Interviewer: Which surface of the target, a phage protein, does this antibody Fv cover? Here is the target sequence: MAYSYEVVRPFVDAEDNKPYEVGDIYPTDITDERITQLLHADNRYNKQYIKLVVDSKNTKAELIEIAHKHGIEVSENDTKADILDTLEG

And here is the starting antibody: VH: QVQLVQSGAEVKKPGASVKVSCKASGYTTTDVDDHWVRQAPGQGLEWMGYIQNRPPIIEYNQKFKDRVTMTRDTSTSTVYMELSSLRSEDTAVYYCARYDTKDPSFSYWGQGTLVTVSS VL: DVVMTQSPLSLPVTLGQPASISCRSSQSLLDSKGDTSLHWFQQRPGQSPRRLIYKVSNRSSGVPDRFSGSGSGTDFTLKISRVEAEDVGVYYCSQDLEVPVTFGGGTKVEIK

Computed backbone of the complex, before any changes:
């Protein structure tokens, strides 16, 4: 199971004081709360800071597991290509 | 009742730096979002940046990105804004503003800090 | 940057009469969650600003109900149903949909 986070909006991470620029890789070892806040824009200002990056090297079962981890709705009846499109976008 | 108390007025020369503090008096938590906004004499409001609590991140107005640093000291309930390489056009009243992340109907503003930059 | 345009710049009003302030943004302020990122601030003479209204129409704590906000998309209005002496000051609209957060140029309300 392979995925990464790419920064889409510049910010300074107040926990480690590290600046992130668009295109930087953000650590994947983060809480579900942090995923909701940064990926799903569940923050006071409704801003997305990171995006999920996946590729076709994952199996369909792995993509479904990635979707579940990130709270993204997918169907086992969707094609692998459809699931990839959903996860990225 | 929460009040935000800012450090006193400052007079600086061009090229210097200034660090303005903003301390919450009364009970407050780190569960707030903090903004810095300035107002030049006779002018409107200009946003400089914020520190969000959820997520704990900082964003700056690009205009100030290379000259501004915002920090938060949770042990003292104090937030800071430092502006370097000062110019005469940085003369303004600098305000901190704090918004409750759980109840957006509550917000607080400091009294303002006049920073005058002159040679 | 998102430009916020207010009118009028100066608004003399008679005590007890209604007042209306217009704000227009250079782009829609509707976010992906269906919220509209338009806020109103009041700055009384010699005082710090305070937020009156958040997300178009929600009054901040302690704001009298004679203040109301409305609008959608790019066009917004702040209304004071009956102006009181304490309502003198400068009113600003603001957006925080996009960084930098931007403010309108202000509307000075005064009693004639």
């Amino acid at each position: 199971m392979a995925y990464s986070y790419e920064v889409v909006r510049p910010f300074v991470d107040a926990e480690d004081n590290k600046p992130y620029e668009v295109g930087d890789i953000y650590p994947t070892d983060i809480t579900d709360e942090r995923i909701t806040q940064l990926l799903h824009a569940d923050n006071r200002y409704n801003k997305q800071y990171i995006k999920l990056v996946v590729d076709s090297k994952n199996t369909k079962a792995e993509l479904i597991e990635i979707a579940h981890k990130h709270g993204i709705e997918v169907s086992e009846n969707d094609t692998k290509a459809d699931i990839l499109d959903t996860l990225e976008g | 009742q929460v009040q935000l108390v800012q450090s006193g007025a400052e007079v600086k020369k061009p090229g210097a730096s200034v660090k303005v503090s903003c301390k919450a008096s009364g009970y407050t938590t780190t569960d707030v979002d903090d903004h810095w906004v300035r107002q030049a004499p006779g002018q409107g409001l200009e946003w400089m940046g914020y520190i969000q609590n959820r997520p704990p991140i900082i964003e700056y107005n690009q205009k100030f990105k290379d000259r501004v640093t915002m920090t938060r000291d949770t042990s003292t309930s104090t937030v800071y804004m430092e502006l370097s390489s000062l110019r005469s056009e940085d003369t303004a009243v600098y305000y901190c503003a704090r918004y409750d992340t759980k109840d957006p109907s509550f917000s607080y503003w400091g009294q303002g800090t006049l920073v005058t930059v002159s040679s | 940057d998102v430009v916020m345009t207010q009118s009028p710049l100066s608004l003399p009003v008679t005590l007890g009469q209604p007042a209306s302030i217009s704000c227009r943004s250079s782009q829609s302020l509707l976010d992906s969650k269906g919220d509209t990122s338009l806020h109103w601030f009041q700055q009384r003479p010699g005082q710090s600003p305070r937020r009156l209204i958040y997300k178009v129409s929600n009054r901040s704590s302690g704001v009298p109900d004679r203040f109301s906000g409305s609008g959608s998309g790019t066009d917004f209005t702040l209304k004071i149903s009956r102006v009181e002496a304490e309502d003198v000051g400068v009113y600003y609209c603001s957006q925080d949909l996009e960084v930098p957060v931007t403010f309108g140029g202000g509307t000075k309300v005064e009693i004639k």

Designer: It covers a strand around F11 and V12, a helix carrying R34, Q37 and L38, and a loop presenting R44, Y45 and Y49. CDR-H2 reaches across all three, while the light chain meets the loop. HC and LC mark the antibody's heavy and light chains, and unprefixed residues belong to the target. Numbering runs sequentially along each chain. All structures and binding outcomes here are predictions from a modeled interface, not measurements.

Interviewer: What happens with LC D35E/L97Y/E98L?

Designer: The mutant scores below the starting design. In CDR-L3, LC L97 makes a backbone hydrogen bond to K47, whereas the tyrosine only grazes that residue. LC position 98 stays at the fringe of R9 and K47, and LC position 35 has no lasting contact either way. The lost bond may matter, but the edits cannot be separated.

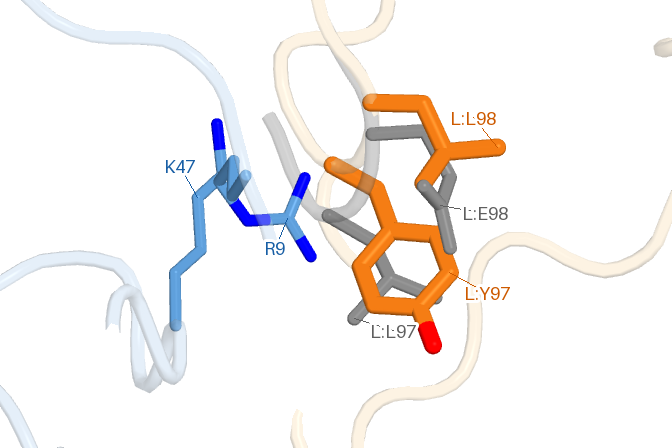
LC L97Y/E98L near target R9 and K47, with old side chains gray, new ones orange and target residues blue. The close-ups each come from a single predicted structure, whose polar contacts are dashed; the text goes by what most predictions agree on, which may be fewer bonds.

Interviewer: And HC P104K with LC D31S/D35E?

Designer: Predicted binding is about unchanged. LC D31 in CDR-L1 gives up its hydrogen bond to N46, and the other edited positions stay off the target. A salt bridge from HC R54 to E33 also disappears, so neither interaction looks essential.

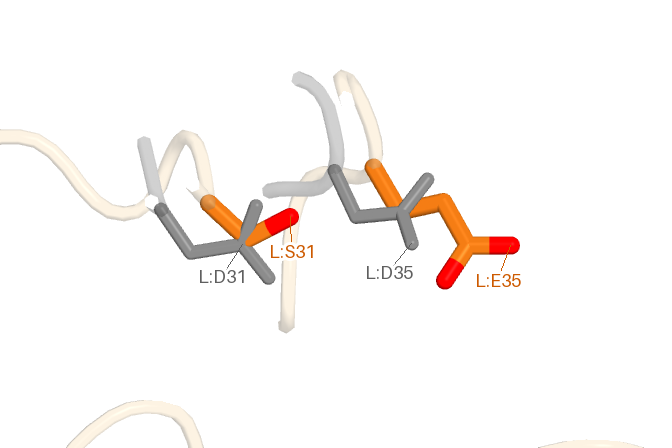
LC D31S/D35E, with the old binder laid onto the new pose and no target residue near enough to draw.

Interviewer: What does HC R54V do by itself?

Designer: It scores level with the start. Valine in this CDR-H2 position cannot keep the salt bridge to E33 and finds no other partner. Nearby, HC Q52 shifts from Y45 and Y49 toward R44, which may compensate.

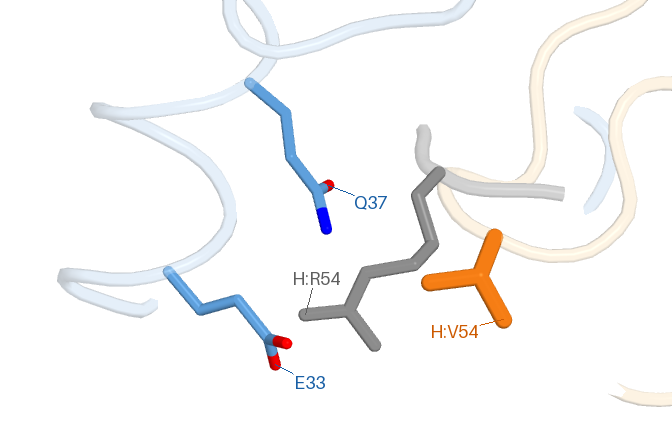
HC R54V beside target E33 and Q37.

Interviewer: And HC R54K, which keeps the charge?

Designer: Again the predicted effect is neutral. Lysine also fails to engage E33, suggesting that this bridge contributes little overall. The starting design remains the current lead.

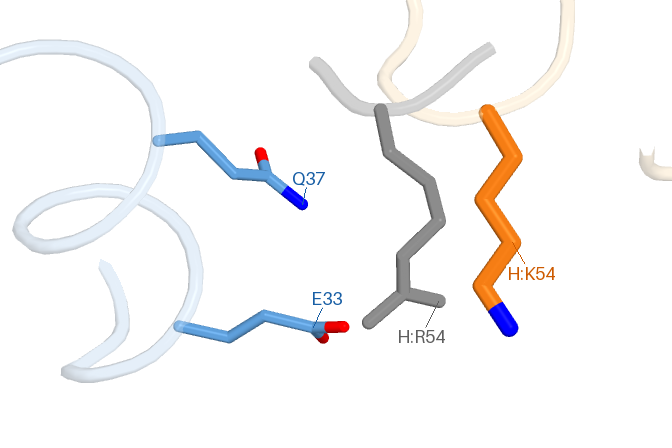
HC R54K with target E33 and Q37.

Interviewer: How about its neighbor, HC P55T?

Designer: That edit is predicted to improve binding, and the mutant becomes the current lead. Proline rests against Q37, L38 and N43. Threonine still touches Q37 and N43 and adds backbone hydrogen bonds to R34 and Q37. Replacing proline frees a backbone NH and relaxes the loop's geometry, which plausibly lets it settle against the helix. Around it, HC Q52 bonds to the R44 backbone and HC R54 switches from E33 to D42, although HC P56 loses its backbone bond to A14.

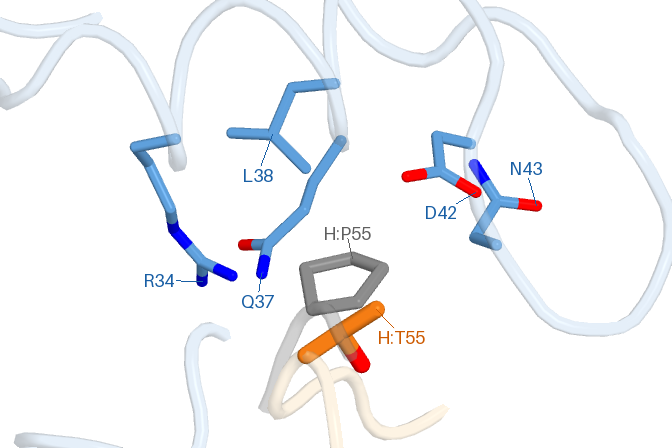
HC P55T among target R34, Q37, L38, D42 and N43.

Interviewer: On that background, what about HC Y50I/I58V/Y99F?

Designer: Predicted binding is reduced. Isoleucine at HC position 50 still touches Y45. The shorter HC V58 keeps the backbone bond to V12 but no longer reaches A14, and HC F99 in CDR-H3 loses the tyrosine's contact with R44. Thinner packing is a likely cause, though no single edit can be blamed.

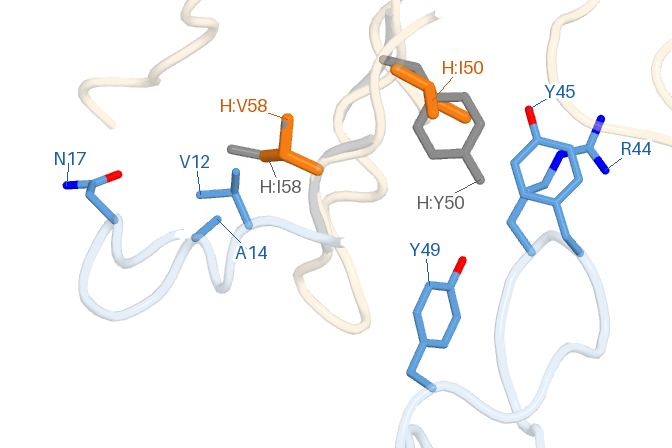
HC Y50I/I58V with target V12, A14, R44, Y45 and Y49.

Interviewer: What comes of HC T101Y?

Designer: It scores about the same as the current lead and is not kept. Both threonine and tyrosine at this CDR-H3 position lie against R44. Elsewhere, HC R72 gains a salt bridge to E15 while HC R54 loses its bridge to D42, possibly an even trade.

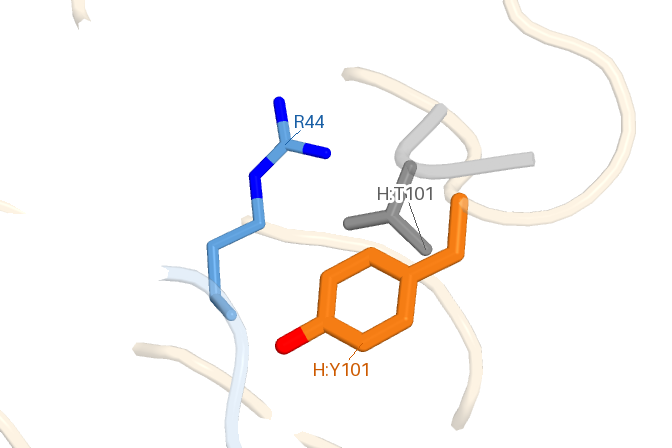
HC T101Y next to target R44.

Interviewer: And HC Q52E/I57H/Y99E?

Designer: By the model, this mutant is far less likely to bind. HC E99 forms a salt bridge with R44, but HC D33 in CDR-H1 loses its own bridge and packing there. HC H57 gains a hydrogen bond to Y49 while giving up isoleucine's contact with L38, and HC E52 still bonds to the R44 backbone. The added acids may compete around one arginine, and histidine may suit the hydrophobic F11 and L38 patch poorly.

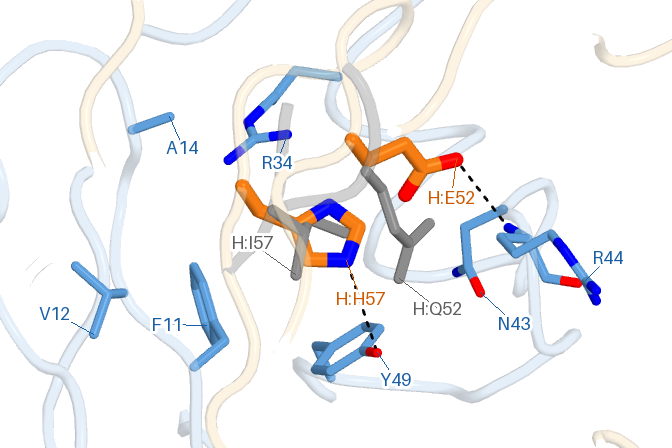
HC Q52E/I57H near target F11, N43, R44 and Y49.

Interviewer: What about HC D33Y with LC V99D/V101M?

Designer: The predicted effect is strongly negative. In the current lead, HC D33 pairs with R44, while in CDR-L3, LC V99 lies against Y45 and LC V101 brushes it. The mutant cannot be placed reliably on the target, so its contacts are unknown. Removing the arginine's acidic partner and putting a charge beside Y45 are both plausible costs.

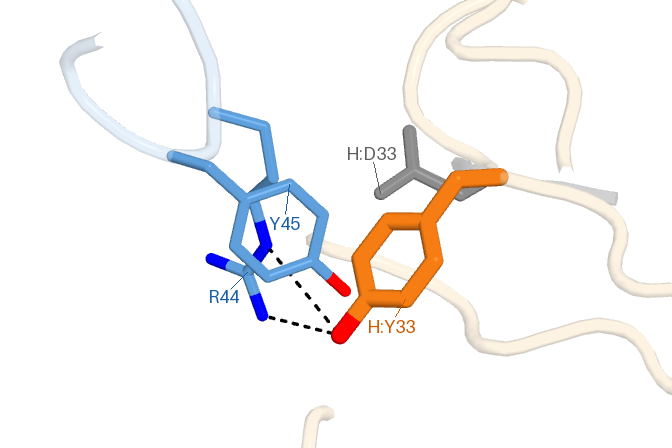
HC D33Y with target R44 and Y45.

Interviewer: How does HC Y50L fare alone?

Designer: It scores far below the current lead. Leucine still touches Y45, but HC T55 loses contact with N43 and HC R54 loses its bridge to D42, even as HC P56 regains its bond to A14. Those shifts hardly explain so large a drop. I infer that tyrosine fits against Y45 in a way leucine cannot reproduce.

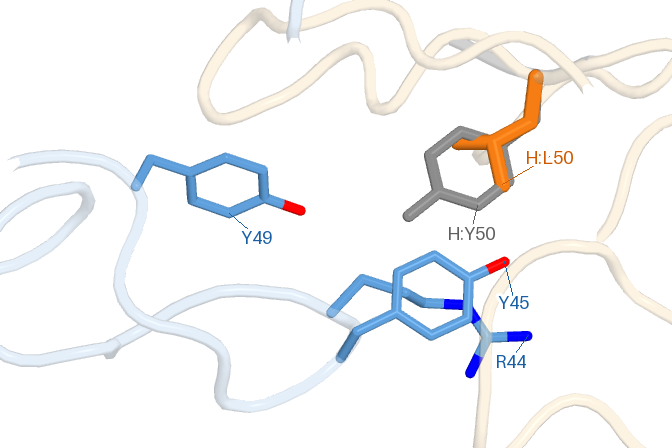
HC Y50L beside target R44, Y45 and Y49.

Interviewer: And HC R54K/T55P/I57L?

Designer: Together they are predicted to impair binding. Restoring proline removes the backbone bonds to R34 and Q37, lysine drops the bridge to D42, and leucine keeps F11 and Y49 but misses L38. This agrees with the earlier preference for threonine over proline, although the other edits may contribute.

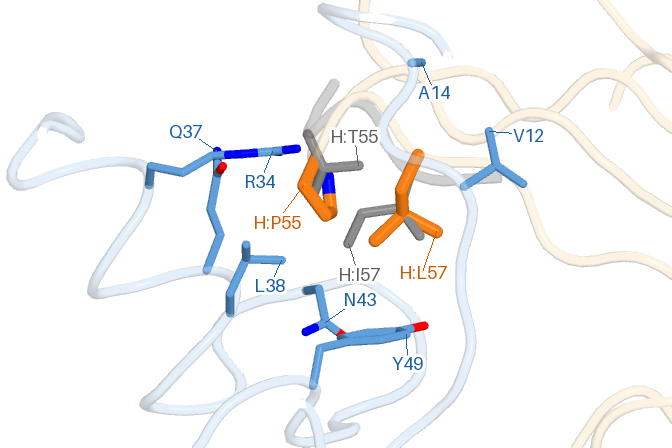
HC T55P/I57L among target R34, Q37, L38, N43 and Y49.

Interviewer: What happens with HC P56A/T101Y and LC S37L?

Designer: Predicted binding is improved, and all three edits pass into the current lead. HC A56 keeps proline's contacts with A14, E15 and R34 and adds a backbone-to-backbone hydrogen bond with A14. Its neighbor HC I57 now reaches N43. HC Y101 lies against R44 as threonine does, and LC position 37 in CDR-L1 has no steady contact before or after. Since HC T101Y alone is neutral, the alanine is an appealing explanation, but no mutant isolates it.

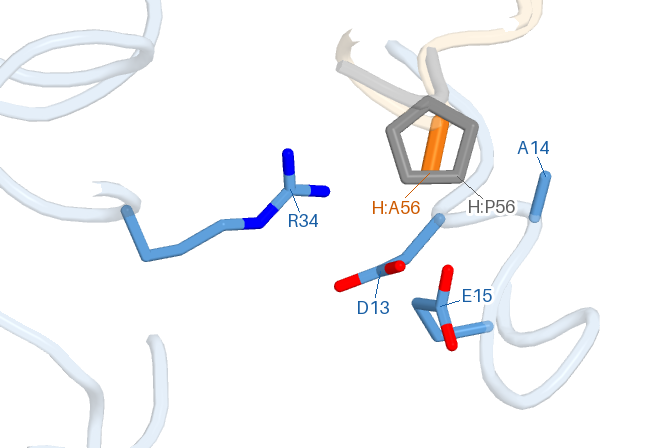
HC P56A with target D13, A14, E15 and R34.

Interviewer: How about HC Q52L/R54K/K102S?

Designer: This mutant scores above the current lead and replaces it. HC L52 trades glutamine's hydrogen bond to the R44 backbone for packing against both R44 and Y45. HC K54 lets go of D42, and HC position 102 stays off the target. Meanwhile, LC L37 comes against Y45 and LC D96 hydrogen-bonds to it. Enclosing Y45 more fully may outweigh the lost polar contacts, though the gain belongs to the edits as a group.

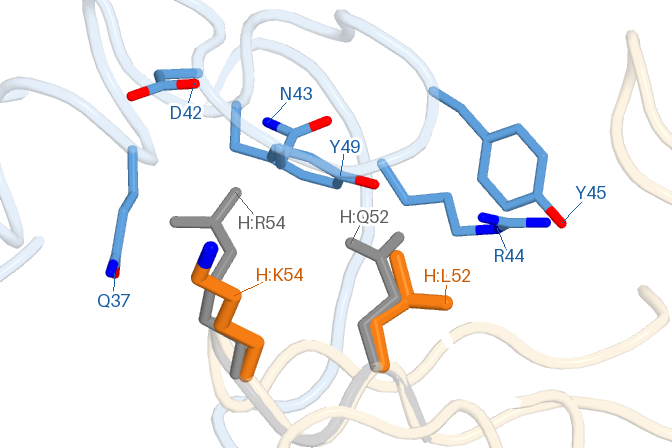
HC Q52L/R54K near target Q37, D42, R44 and Y45.

Interviewer: What does HC A56K/E59L/Y101K do?

Designer: It is predicted to impair binding severely. HC K56 adds a salt bridge to E15, and HC K101 still touches R44. However, HC L59 offers only packing against F11, where glutamate bridges to R9 and both hydrogen-bonds to and rests on Y49. HC L52 and LC L37 also lose Y45. These losses seem to outweigh the new charge pairs, including one between LC D96 and R44.

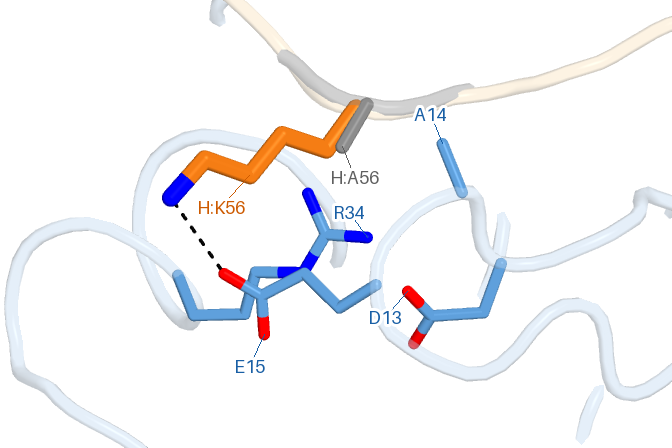
HC A56K beside target D13, A14, E15 and R34.

Interviewer: And the single edit HC I58R?

Designer: Predicted binding is sharply reduced. Arginine preserves the backbone bond to V12 and the packing on V12 and A14, and even adds a hydrogen bond to N17. The losses lie elsewhere: HC A56 leaves E15, HC I57 leaves N43 and LC L37 leaves Y45. A long, charged side chain on this small nonpolar patch may unsettle the wider fit.

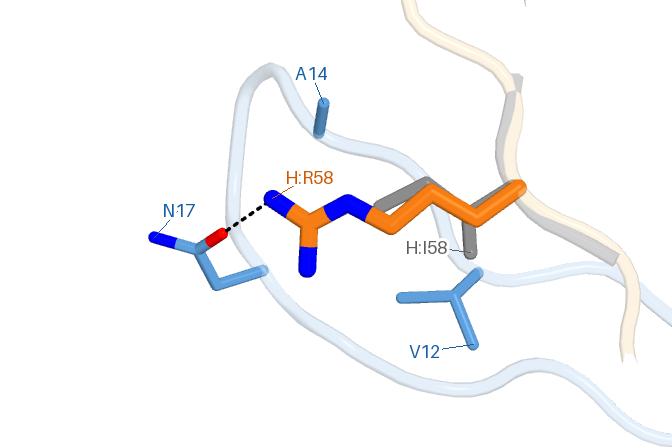
HC I58R with target V12, A14 and N17.

Interviewer: What about HC I58W/Y101R with LC E98Y?

Designer: That scores far below the current lead. Tryptophan keeps the V12 and A14 contacts, HC R101 moves from packing on R44 to bonding with its backbone and touching Y45, and LC Y98 loses glutamate's salt bridge to K47. HC I57 and LC L37 lose the same contacts as with HC I58R, hinting that bulk at HC position 58 is part of the problem.

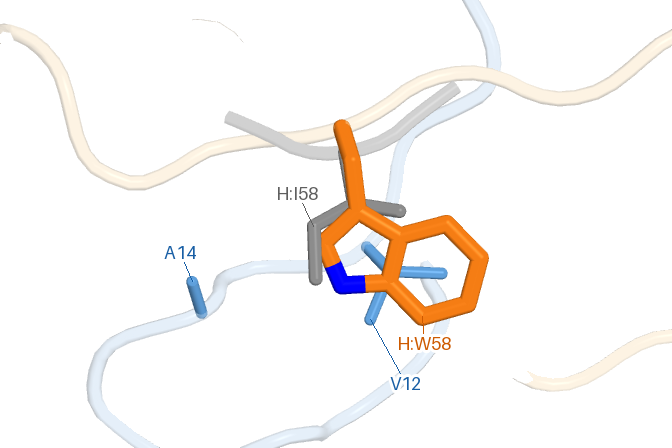
HC I58W against target V12 and A14.

Interviewer: How does HC Y50F/E59M/Y101F turn out?

Designer: The model makes it much less likely to bind. The phenylalanines retain the tyrosines' packing, HC F50 on Y45 and HC F101 on R44. Methionine still touches Y49 but loses the hydrogen bond to it and the salt bridge to R9. That again points toward HC E59, although the missing tyrosine hydroxyls could also matter.

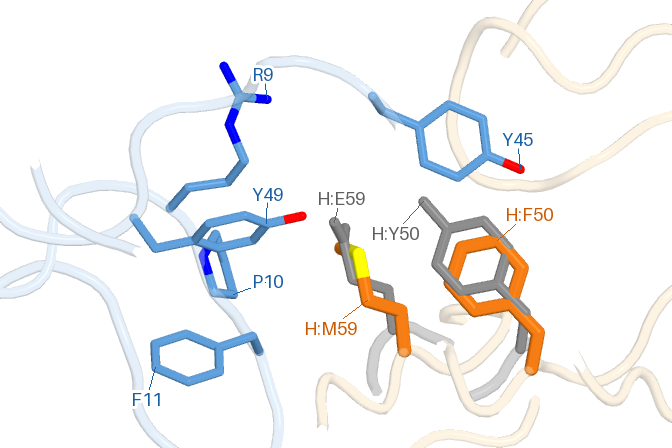
HC Y50F/E59M near target R9, F11, Y45 and Y49.

Interviewer: And HC T55E with LC L30V/D96E?

Designer: Predicted binding is essentially unchanged, so the current lead stays. HC E55 preserves the backbone bond to R34 and the packing on Q37 and N43, adding a bond to the R44 backbone. LC E96 holds Y45 as aspartate does, and LC position 30 remains off the target. The contacting positions appear to tolerate substitutes that preserve their interactions.

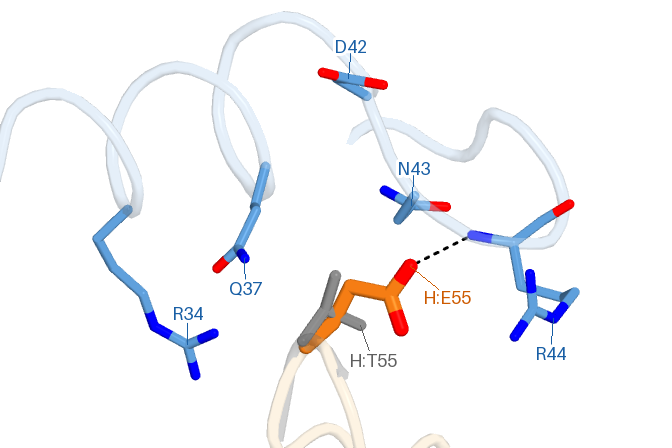
HC T55E among target R34, Q37, D42, N43 and R44.

Interviewer: Which design comes out best overall?

Designer: The one carrying HC Q52L/R54K/P55T/P56A/T101Y/K102S and LC S37L. It scores far above the start, and its interface is predicted with confidence. Its sequence is: VH: QVQLVQSGAEVKKPGASVKVSCKASGYTTTDVDDHWVRQAPGQGLEWMGYILNKTAIIEYNQKFKDRVTMTRDTSTSTVYMELSSLRSEDTAVYYCARYDYSDPSFSYWGQGTLVTVSS VL: DVVMTQSPLSLPVTLGQPASISCRSSQSLLDSKGDTLLHWFQQRPGQSPRRLIYKVSNRSSGVPDRFSGSGSGTDFTLKISRVEAEDVGVYYCSQDLEVPVTFGGGTKVEIK

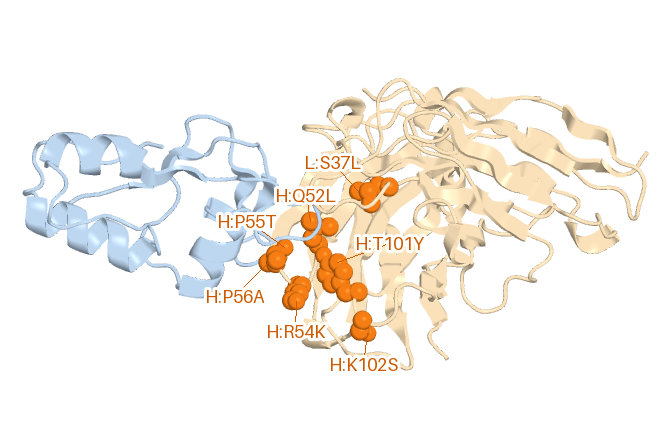
The whole final complex, with the target pale blue, the binder pale orange and side chains that differ from the start as orange spheres.

Interviewer: So what does this target want from a binder?

Designer: The predictions favor a CDR-H2 whose backbone bonds to V12, A14 and R34. That goes with threonine, or perhaps glutamate, at HC position 55 and probably alanine at HC position 56. Compact hydrophobic side chains follow, with HC I57 against F11, L38 and Y49, and HC I58 against V12 and A14.

They also favor surrounding Y45 with HC Y50, HC L52, LC L37 and an acidic hydrogen-bond partner at LC position 96. Other acids meet the target's basic residues: HC D33 pairs with R44, HC E59 with R9 and LC E98 with K47. HC position 54 is comparatively permissive.

The clearest things to avoid, each predicted from a single edit, are leucine at HC position 50, proline at HC position 55 and arginine at HC position 58. Combined edits also argue against removing those paired acids or crowding more around R44. In these predictions, an added salt bridge or hydrogen bond is no guarantee of a gain when the existing fit is disturbed.